# Shaping an antibody interface against elongation factor 1-beta

A strand surface bordered by charged residues poses a chemical problem: a binder must cover nonpolar side chains while finding partners for the charges and backbone groups that it takes away from water. Elongation factor 1-beta from Thermococcus kodakarensis presented such a site to an antibody Fv. Every structure and effect described here came from computation, and none was confirmed by experiment.

Target sequence: MSDYNLVGVIKVMPTDPDVNLDELEEKLKAVIPEKYGLAKVEREPIAFGLVALKFYVLGRDEEGYSFDEVADIFRQVENVESAEVETVSRI

Starting heavy and light variable domains: VH: EVQLVESGGGLVQPGGSLRLSCATSGFTFEDSRDSWVRQAPGKGLVWIGEVKELFDIENYTPSLKDQFTISRDNAKNTLYLQMNSLRAEDTAVYYCTREPVLPLEKDLEKEHYWGQGTLVTVSS VL: DIQMTQSPSSLSASVGDRVTITCRASQDGRTYDNWYQQKPGKAPKLLIYYFPILQSGVPSRFSGSGSGTDFTFTISSLQPEDIATYYCQQLGYRPRTFGQGTKLEIK

A model of the two together, with the target as the first chain:
């Protein structure tokens, strides 16, 4: 469980600036499949009060792990405009 | 120029403590894996542990984790190894290492950095 | 912890010989490894990263291969400057253990 070798950064855009980011962050954490880890979540100001959430999701370089799968799950959550895998890094 | 320079080695009595420093200079990245490795005279390499501070991750060789602590001070550009309850078998040259954490498409092009080592001798 | 069993522990060969050093990981299927060269009094030098990637400036006579738990390091034509001790290091799981080393001498 603690021996992950990949981190995927998933950038989530809320639907509008008035979205409660604390609530959105908690909803997104709750839908990450159990086999993945989560290193941190960062907030990135974009423009006009809109703030992106960047999820640093942990996985392994092996069959059964897909950061695109997690991004797809995130896209189905209310108040998510978009969710994309921004980078994947070997840790 | 990128450099890692260890310091703080020397003679210490059994049961003592010592903190090693690894000065880091010339690096343009903050996402890194920073590690310590040791080598007893005439012996092989032993991985001590690592920190990936941006991810709040540390890992240690289990038999060493109660004795050694790795930390990083970004304001001083210095990596540390705190060593406690030292014994004769801890006599070794201690190396610090650094490698960047990069996107996969650039991972195979990254550089790996080693310091020159600092000698710790544990003896009465 | 993954144990890396490196063999042979020492080796003597002639200039021009093909030299092969092996590492076996104690657990199957997931080990990636580095290979290092260490000359007396010097820090280890990384030759092969995350097999089979040669580091910048490393001569092409050095190569790595492997599958499962078995990894090999090859010098295709031994040169006098290759006198050193060689180490493998597994990267698949923590702790990132090293092999015991192979001392290479030239006759």

Numbering is sequential along each chain, and antibody residues are labelled heavy or light. In the starting model, heavy CDR-H2 covered target Val7, Ala39 and Tyr56, while CDR-H3 ran along the strand leading to the target's last residue, Ile91. Light CDR-L3 faced target Asp3 and Arg60. Each mutant was compared with the parent sequence, meaning the best design up to that point.

## The light-chain loops and CDR-H2

The light Thr31Asp mutant was expected to bind about as well as the parent sequence. Neither side chain made lasting contact with the target from this CDR-L1 position, so the added charge apparently had little to act on. The change was not kept.

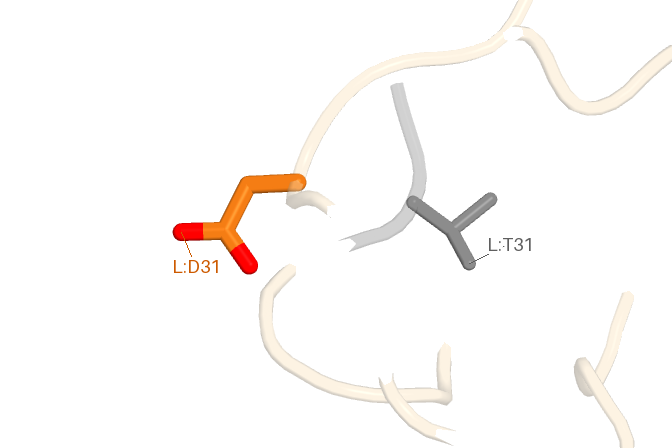
Light Thr31Asp, with the old binder laid onto the new pose and no target residue near enough to draw; close-ups show old side chains in gray, new ones in orange and target residues in blue. These views use one predicted model apiece and draw its polar contacts as dashes; the text counts only contacts that most of the models share.

With heavy Leu54Ile and Phe55His plus light Tyr32His and Tyr93Met, the predicted hold on the target was far weaker. In the parent, heavy Leu54 hydrogen-bonded through its backbone to target Lys40, and heavy Phe55 covered target Val7, Ala39, Tyr56 and Ile91. Light Tyr93 lay against target Asp3 and Arg60, and light Tyr32 grazed Asp61. The mutant could not be placed reliably and was dropped. A polar histidine may have suited the nonpolar patch poorly, but no single change could be blamed.

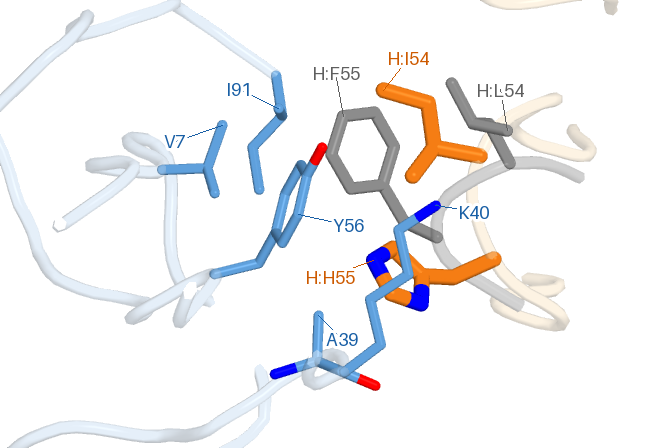
Heavy Phe55His and Leu54Ile, laid onto the earlier pose near target Val7, Ala39, Lys40, Tyr56 and Ile91.

Light Arg30Asn, Leu91Val and Arg94Asn together gave what was probably a better binder, according to the prediction. Light Asn94 gave up the arginine's salt bridge to target Asp3 and its bonds to the Tyr4 and Ile91 backbone, but hydrogen-bonded to Asp3 through both side chain and backbone. Light position 30 stayed at the fringe of the target's Arg60–Glu62 loop, and light 91 stayed out of contact. Light Tyr32, though unchanged, now leaned on target Asp61 and hydrogen-bonded to it. Smaller, neutral residues may have let the loops settle closer. All three changes were carried forward.

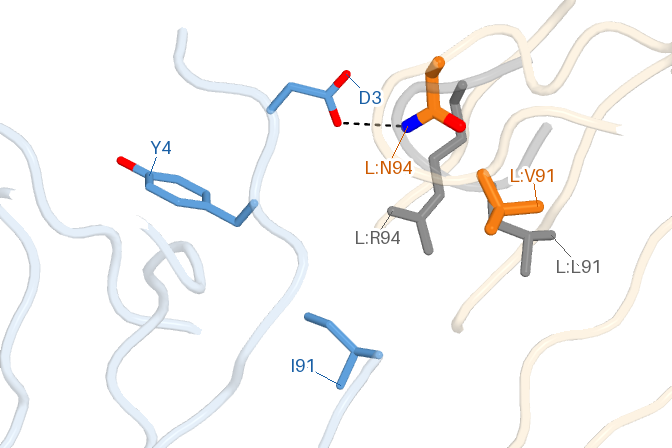
Light Arg94Asn and Leu91Val, with target Asp3, Tyr4 and Ile91.

## The C-terminal strand and the Val7 patch

Set against the new parent sequence, heavy Leu104Ile was predicted to bind about the same. This CDR-H3 residue kept its backbone-to-backbone hydrogen bond with target Val88 and still rested against that side chain, although it lost contact with Arg90. Either isomer evidently could serve the strand pairing, and leucine stayed.

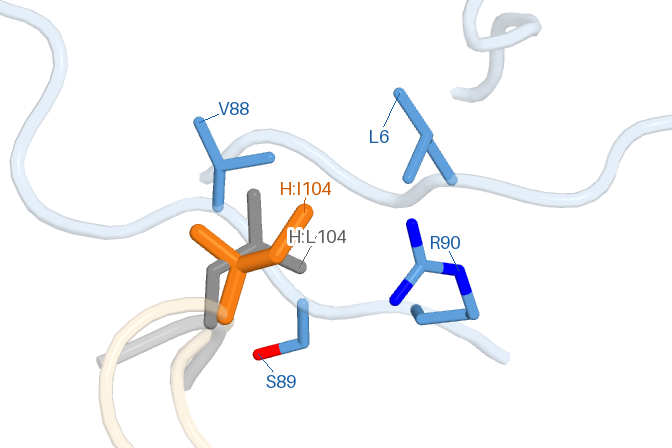
Heavy Leu104Ile beside target Leu6, Val88, Ser89 and Arg90.

A mutant combining heavy Ile57Tyr with light Tyr50His and Tyr93His was expected to bind far less tightly than the parent. Heavy Ile57 had touched target Leu58, light Tyr50 had lain along Arg90 and hydrogen-bonded to it, and light Tyr93 had covered Asp3 and Arg60. No dependable complex emerged, and the mutant was discarded. Histidine is shorter than tyrosine and may have reached neither arginine well, though the larger heavy residue could also have interfered.

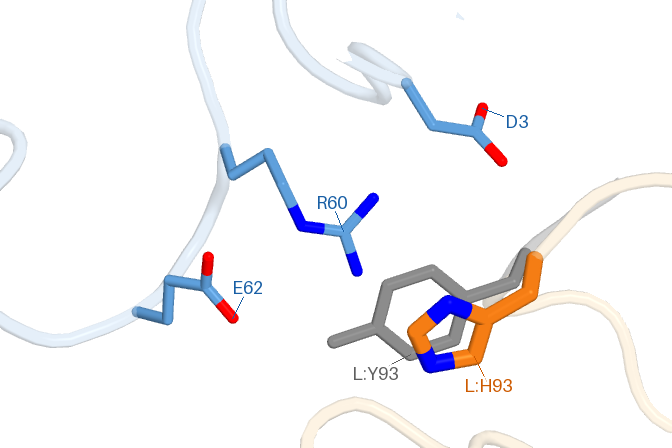
Light Tyr93His, laid onto the earlier pose near target Asp3, Arg60 and Glu62.

In the heavy Phe55Arg mutant, the computed grip on the target was far weaker. The phenyl ring had sat on target Val7, Tyr56 and Ile91, whereas the arginine version found no convincing binding position. Burying a charge among these side chains would cost hydration with no acid to compensate, which probably explained the loss. The parent was retained.

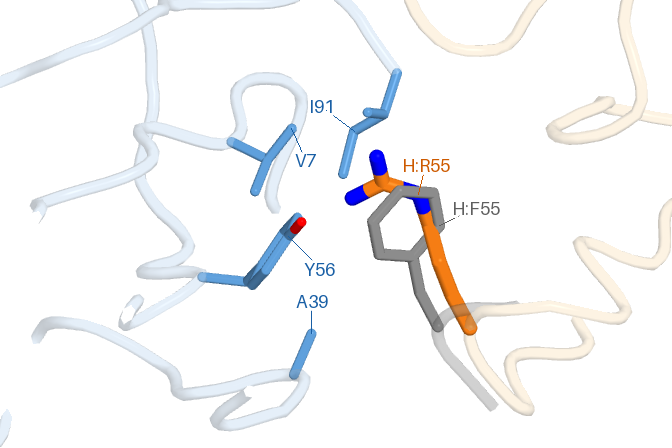
Heavy Phe55Arg, laid onto the earlier pose near target Val7, Ala39, Tyr56 and Ile91.

Heavy Phe55Leu was marked by the prediction as a likely improvement. Leucine kept the contacts with target Val7 and Ile91 and exchanged Tyr56 for Ala39. The patch thus seemed to need a nonpolar group but not an aromatic one, and a compact branched chain may have fitted it more closely than a flat ring. This mutant became the parent sequence.

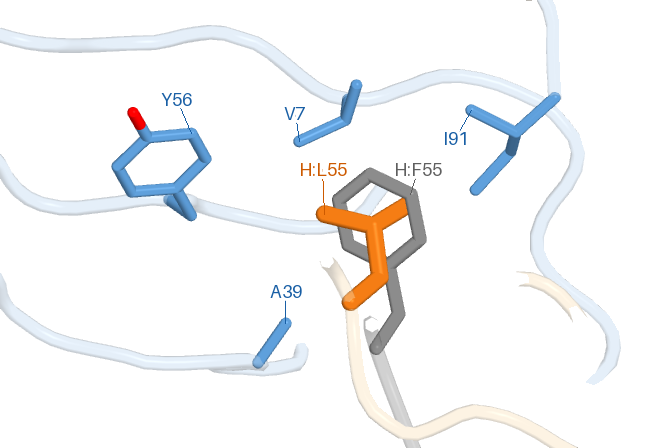
Heavy Phe55Leu among target Val7, Ala39, Tyr56 and Ile91.

When heavy Leu104Ile was compared with this updated parent, the two were again predicted to bind alike. Isoleucine preserved the backbone bond to target Val88 and, this time, the contacts with both Val88 and Arg90. Moving the branch point offered no evident advantage, and the change was not adopted.

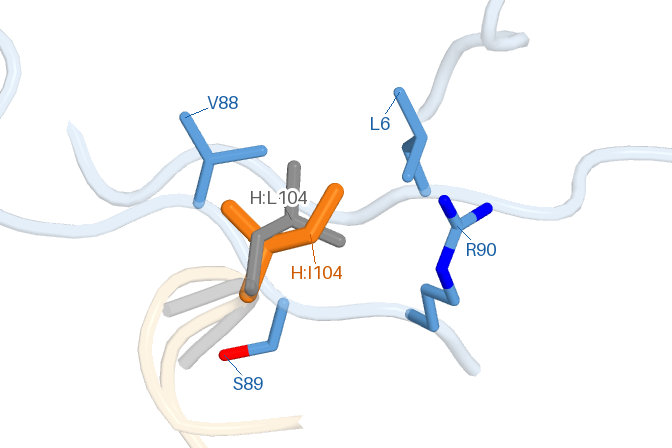
Heavy Leu104Ile in the updated parent, with target Leu6, Val88, Ser89 and Arg90.

## Around the target's two chain ends

The light Tyr93Ser mutant was expected to bind far less tightly than the parent sequence. Serine hydrogen-bonded to target Asp3, but no longer covered Asp3 and Arg60 as the ring had. Elsewhere, heavy Asp107 lost its close fit against target Arg90, and light Asn30 lost a hydrogen bond to the Asp61 backbone. The ring may have steadied the wider interface in a way that a small polar group could not. Tyrosine stayed.

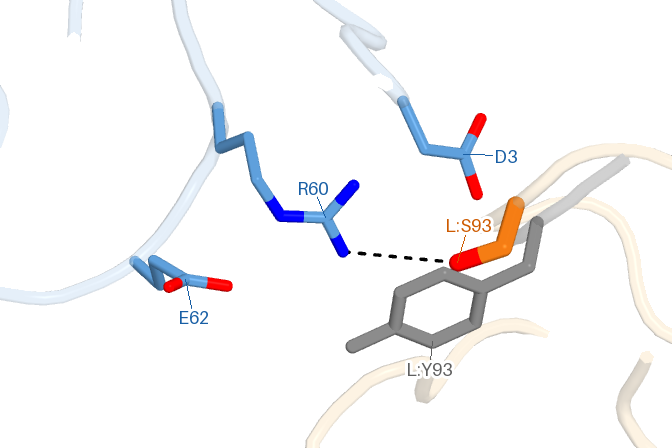
Light Tyr93Ser near target Asp3, Arg60 and Glu62.

With heavy Val101Ile, the modelled hold on the target was stronger. At this CDR-H3 position, valine had only brushed target Ser89, Arg90 and Ile91, while isoleucine made firm contact with Ile91. The extra carbon plausibly closed a small gap beside that nonpolar side chain while preserving valine's branching. The change was carried forward.

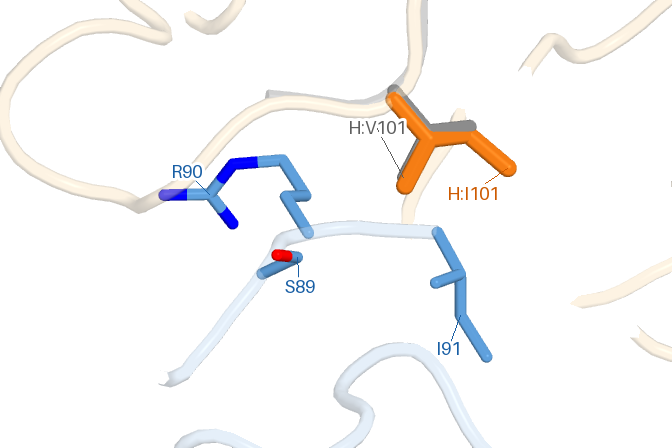
Heavy Val101Ile beside target Ser89, Arg90 and Ile91.

Heavy Lys52Ile, Leu54Ser, Leu102Pro and Leu104Ile, taken together, were predicted to make a better binder. Heavy Ile52 met target Ile91 as lysine had, but without a charge. Heavy Ser54, Pro102 and Ile104 kept the backbone bonds to target Lys40, Ser89 and Val88, respectively, although Ile104 lost leucine's contacts with Leu6 and Arg90. Heavy Pro103 gained contact with target Thr87, and heavy Leu55 let go of Ile91. The new proline may have stiffened CDR-H3 in a useful shape, but the gain could be assigned only to the set, which entered the parent sequence whole.

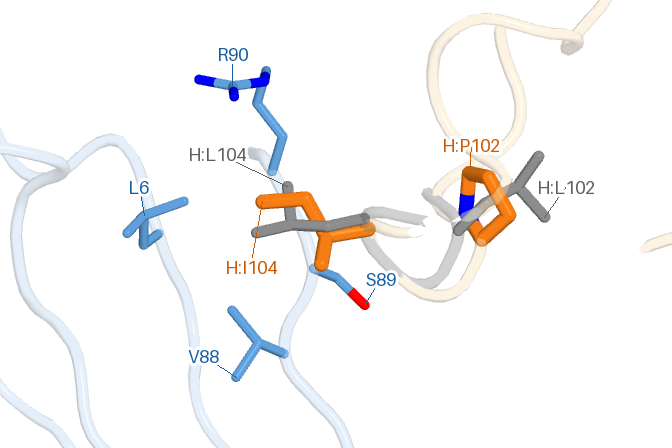
Heavy Leu104Ile and Leu102Pro along target Leu6, Val88, Ser89 and Arg90.

Against that parent, a mutant with heavy Leu55Phe, heavy Asp107Asn and light Arg96Gln was computed to bind far more weakly and was set aside. Heavy Phe55 reached target Ser89 and Ile91 but left Ala39. Heavy Asn107 lost the aspartate's salt bridge and all steady contact with target Arg90, and light Gln96 lost a faint touch on Ile91. Heavy Ile104 picked up Ser89 and Arg90, but heavy Ile101 parted from Ile91, light Tyr32 loosened from Asp61, and light Tyr50 lost its bond to Arg90. Removing the acid that paired with Arg90 was a plausible cause, though it was never tested alone.

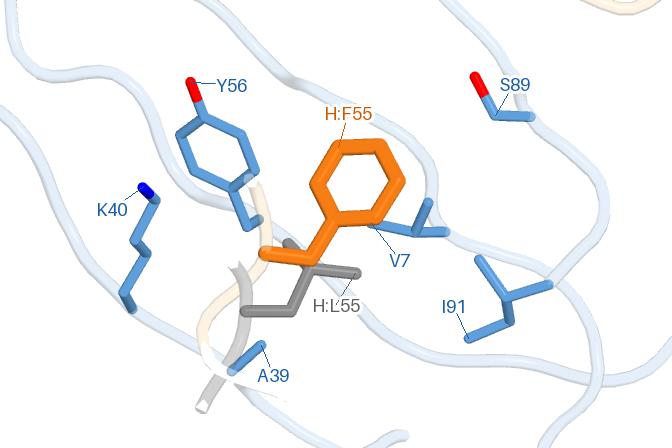
Heavy Leu55Phe with target Val7, Ala39, Lys40, Tyr56, Ser89 and Ile91.

## The Arg60 loop and the surroundings of Arg90

The light Pro52Asp mutant was expected to bind less tightly than the parent sequence. Neither residue had steady contact with the target from this CDR-L2 position. Target Arg90 exchanged a close contact with heavy Asp107 for one with heavy Ile104, which did not clearly explain the result. Proline, which was kept, may have helped shape the loop bearing light Tyr50.

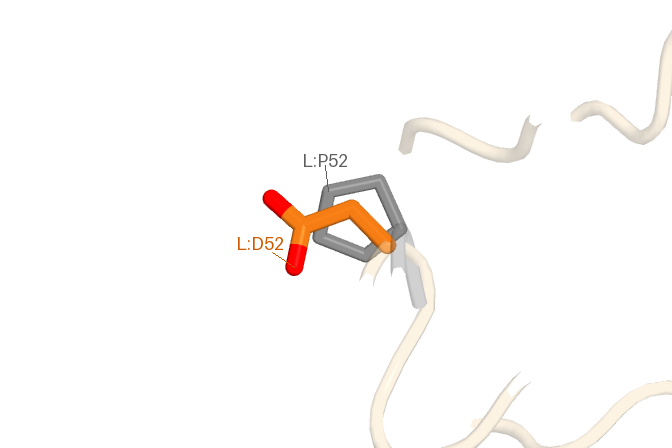
Light Pro52Asp, with no target residue close enough to draw.

With heavy Ser54Gly and Pro103Lys plus light Tyr32Trp and Tyr93Ile, the predicted hold was far weaker. The replaced residues had engaged target Lys40, Thr87, Asp61, and the Asp3 and Arg60 pair, respectively. The mutant had no trustworthy placement and was dropped. Looser heavy loops and the loss of both tyrosines could each have contributed.

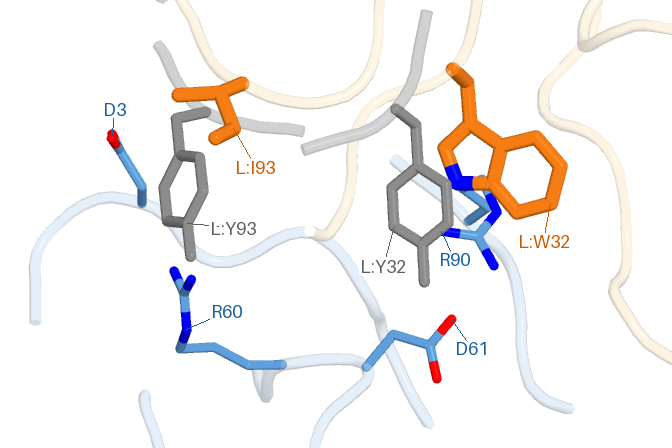
Light Tyr32Trp and Tyr93Ile, laid onto the earlier pose near target Asp3, Arg60, Asp61 and Arg90.

Light Tyr93Ser, now made in the current parent, was predicted to be a worse binder. Serine hydrogen-bonded to target Arg60 this time, while light Gly92 gained a backbone bond to Asn5 and heavy Ile104 reached Arg90. However, the ring's cover was gone, heavy Pro103 left target Thr87, and both heavy Asp107 and light Tyr50 loosened from Arg90. New hydrogen bonds again seemed a poor substitute for the ring, and tyrosine remained.

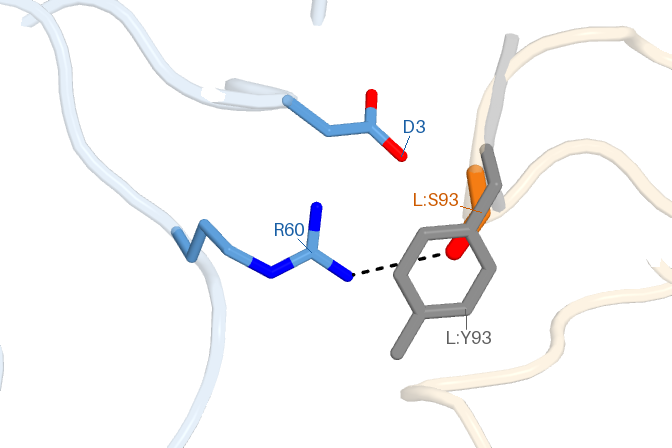
Light Tyr93Ser in the current parent, between target Asp3 and Arg60.

Compared with the parent sequence, heavy Leu55Glu with light Tyr50Lys, Gly92Leu and Asn94Arg gave far weaker predicted binding. The antibody took up a different position. Heavy Glu55 left the Val7 patch for a salt bridge with target Arg90, and light Lys50 left Arg90 for Asp3 and the Tyr4 backbone. Light Leu92 traded glycine's backbone bond to target Arg60 for contacts with Ala39, Leu58 and Ile91, and light Arg94 moved from Asp3 to the Arg90 backbone. The new charges found partners, but apparently at the expense of the original fit, and none of the changes was kept.

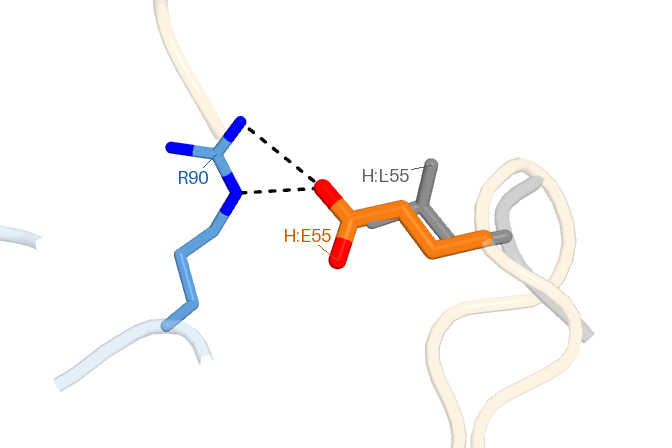
Heavy Leu55Glu and target Arg90, with the old binder laid onto the new pose.

The mutant carrying heavy Pro103Ile and Ile104Leu with light Gly92Tyr and Tyr93Ser was expected to bind far less tightly. Light Tyr92 hydrogen-bonded to target Asn5, Asp61 and Glu62, light Ser93 bonded to Arg60, and light Tyr32 reached Arg90. But the antibody shifted: heavy Ile103 moved from target Thr87 to Val7, and heavy Leu104 lost the Val88 pairing and merely skimmed Tyr56. Heavy Ile52 also left Ile91, and the heavy Asp107 salt bridge broke. Polar gains at the rim apparently could not repay these losses, so the parent stood.

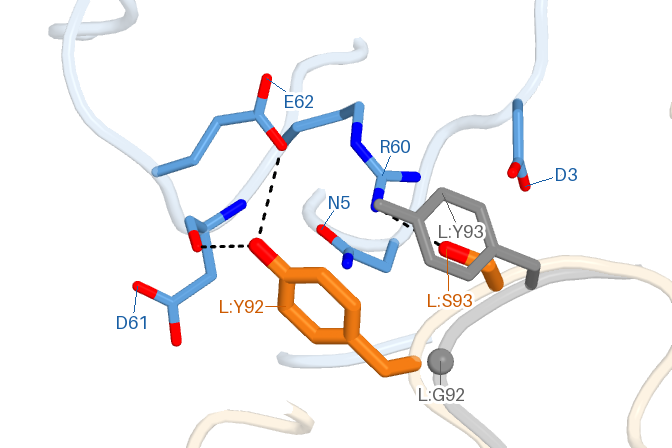
Light Gly92Tyr and Tyr93Ser with target Asp3, Asn5, Arg60, Asp61 and Glu62.

With heavy Arg33Gly, heavy Ile104Ser and light Tyr49Phe, the computed hold on the target was far weaker. Heavy Arg33 in CDR-H1 had rested on target Ile91 and hydrogen-bonded to its backbone, heavy Ile104 had paired with and covered Val88, and light Tyr49 in the framework had just reached Arg90. No reliable complex was obtained, and the mutant was dropped. Trimming the heavy side chains probably exposed the C-terminal strand, though the changes were not separated.

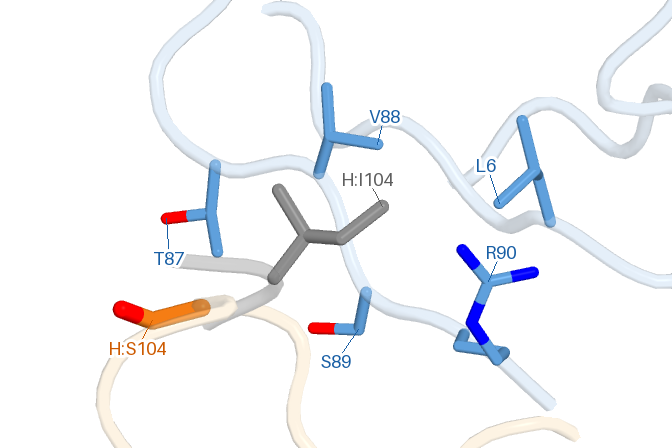
Heavy Ile104Ser, laid onto the earlier pose near target Leu6, Thr87, Val88, Ser89 and Arg90.

## The whole interface

The best design carried heavy Lys52Ile, Leu54Ser, Phe55Leu, Val101Ile, Leu102Pro and Leu104Ile, with light Arg30Asn, Leu91Val and Arg94Asn. It was predicted to bind far better than the starting antibody, through a confidently modelled interface.

Final sequence: VH: EVQLVESGGGLVQPGGSLRLSCATSGFTFEDSRDSWVRQAPGKGLVWIGEVIESLDIENYTPSLKDQFTISRDNAKNTLYLQMNSLRAEDTAVYYCTREPIPPIEKDLEKEHYWGQGTLVTVSS VL: DIQMTQSPSSLSASVGDRVTITCRASQDGNTYDNWYQQKPGKAPKLLIYYFPILQSGVPSRFSGSGSGTDFTFTISSLQPEDIATYYCQQVGYNPRTFGQGTKLEIK

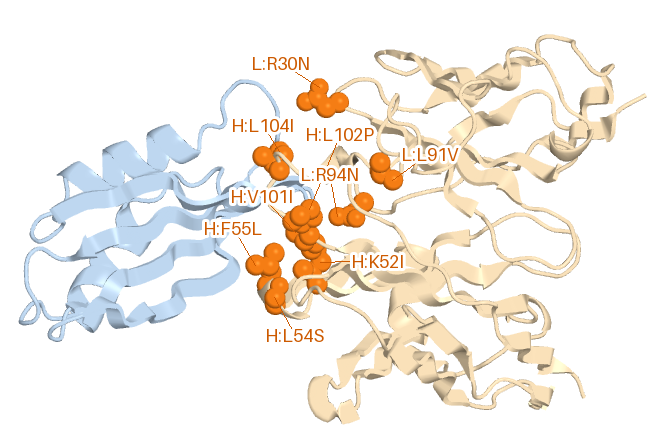
The final complex, with the target in pale blue, the binder in pale orange and the side chains that differ from the start as orange spheres.

The predictions favored compact nonpolar side chains over the target's nonpolar surface: leucine at heavy 55 for Val7, Ala39 and Tyr56, and isoleucine at heavy 101 for Ile91, alongside heavy Ile52 and Arg33. Leucine or isoleucine served at heavy 104. The favored designs preserved backbone bonds from heavy 54, 102 and 104 to target Lys40, Ser89 and Val88.

At the charged edges, they kept heavy Asp107 and light Tyr50 on target Arg90, light Tyr32 on Asp61, and light Gly92 and Asn94 bonded to Arg60 and Asp3. Most of these preferences rested on grouped changes, but the value of the light Tyr93 ring over Asp3 and Arg60 was seen in isolation. The predictions argued against placing a charge at heavy 55, shrinking light Tyr93 to serine, replacing light Pro52 with aspartate, and gaining polar contacts at the cost of the CDR-H3 pairing with the target's last strand.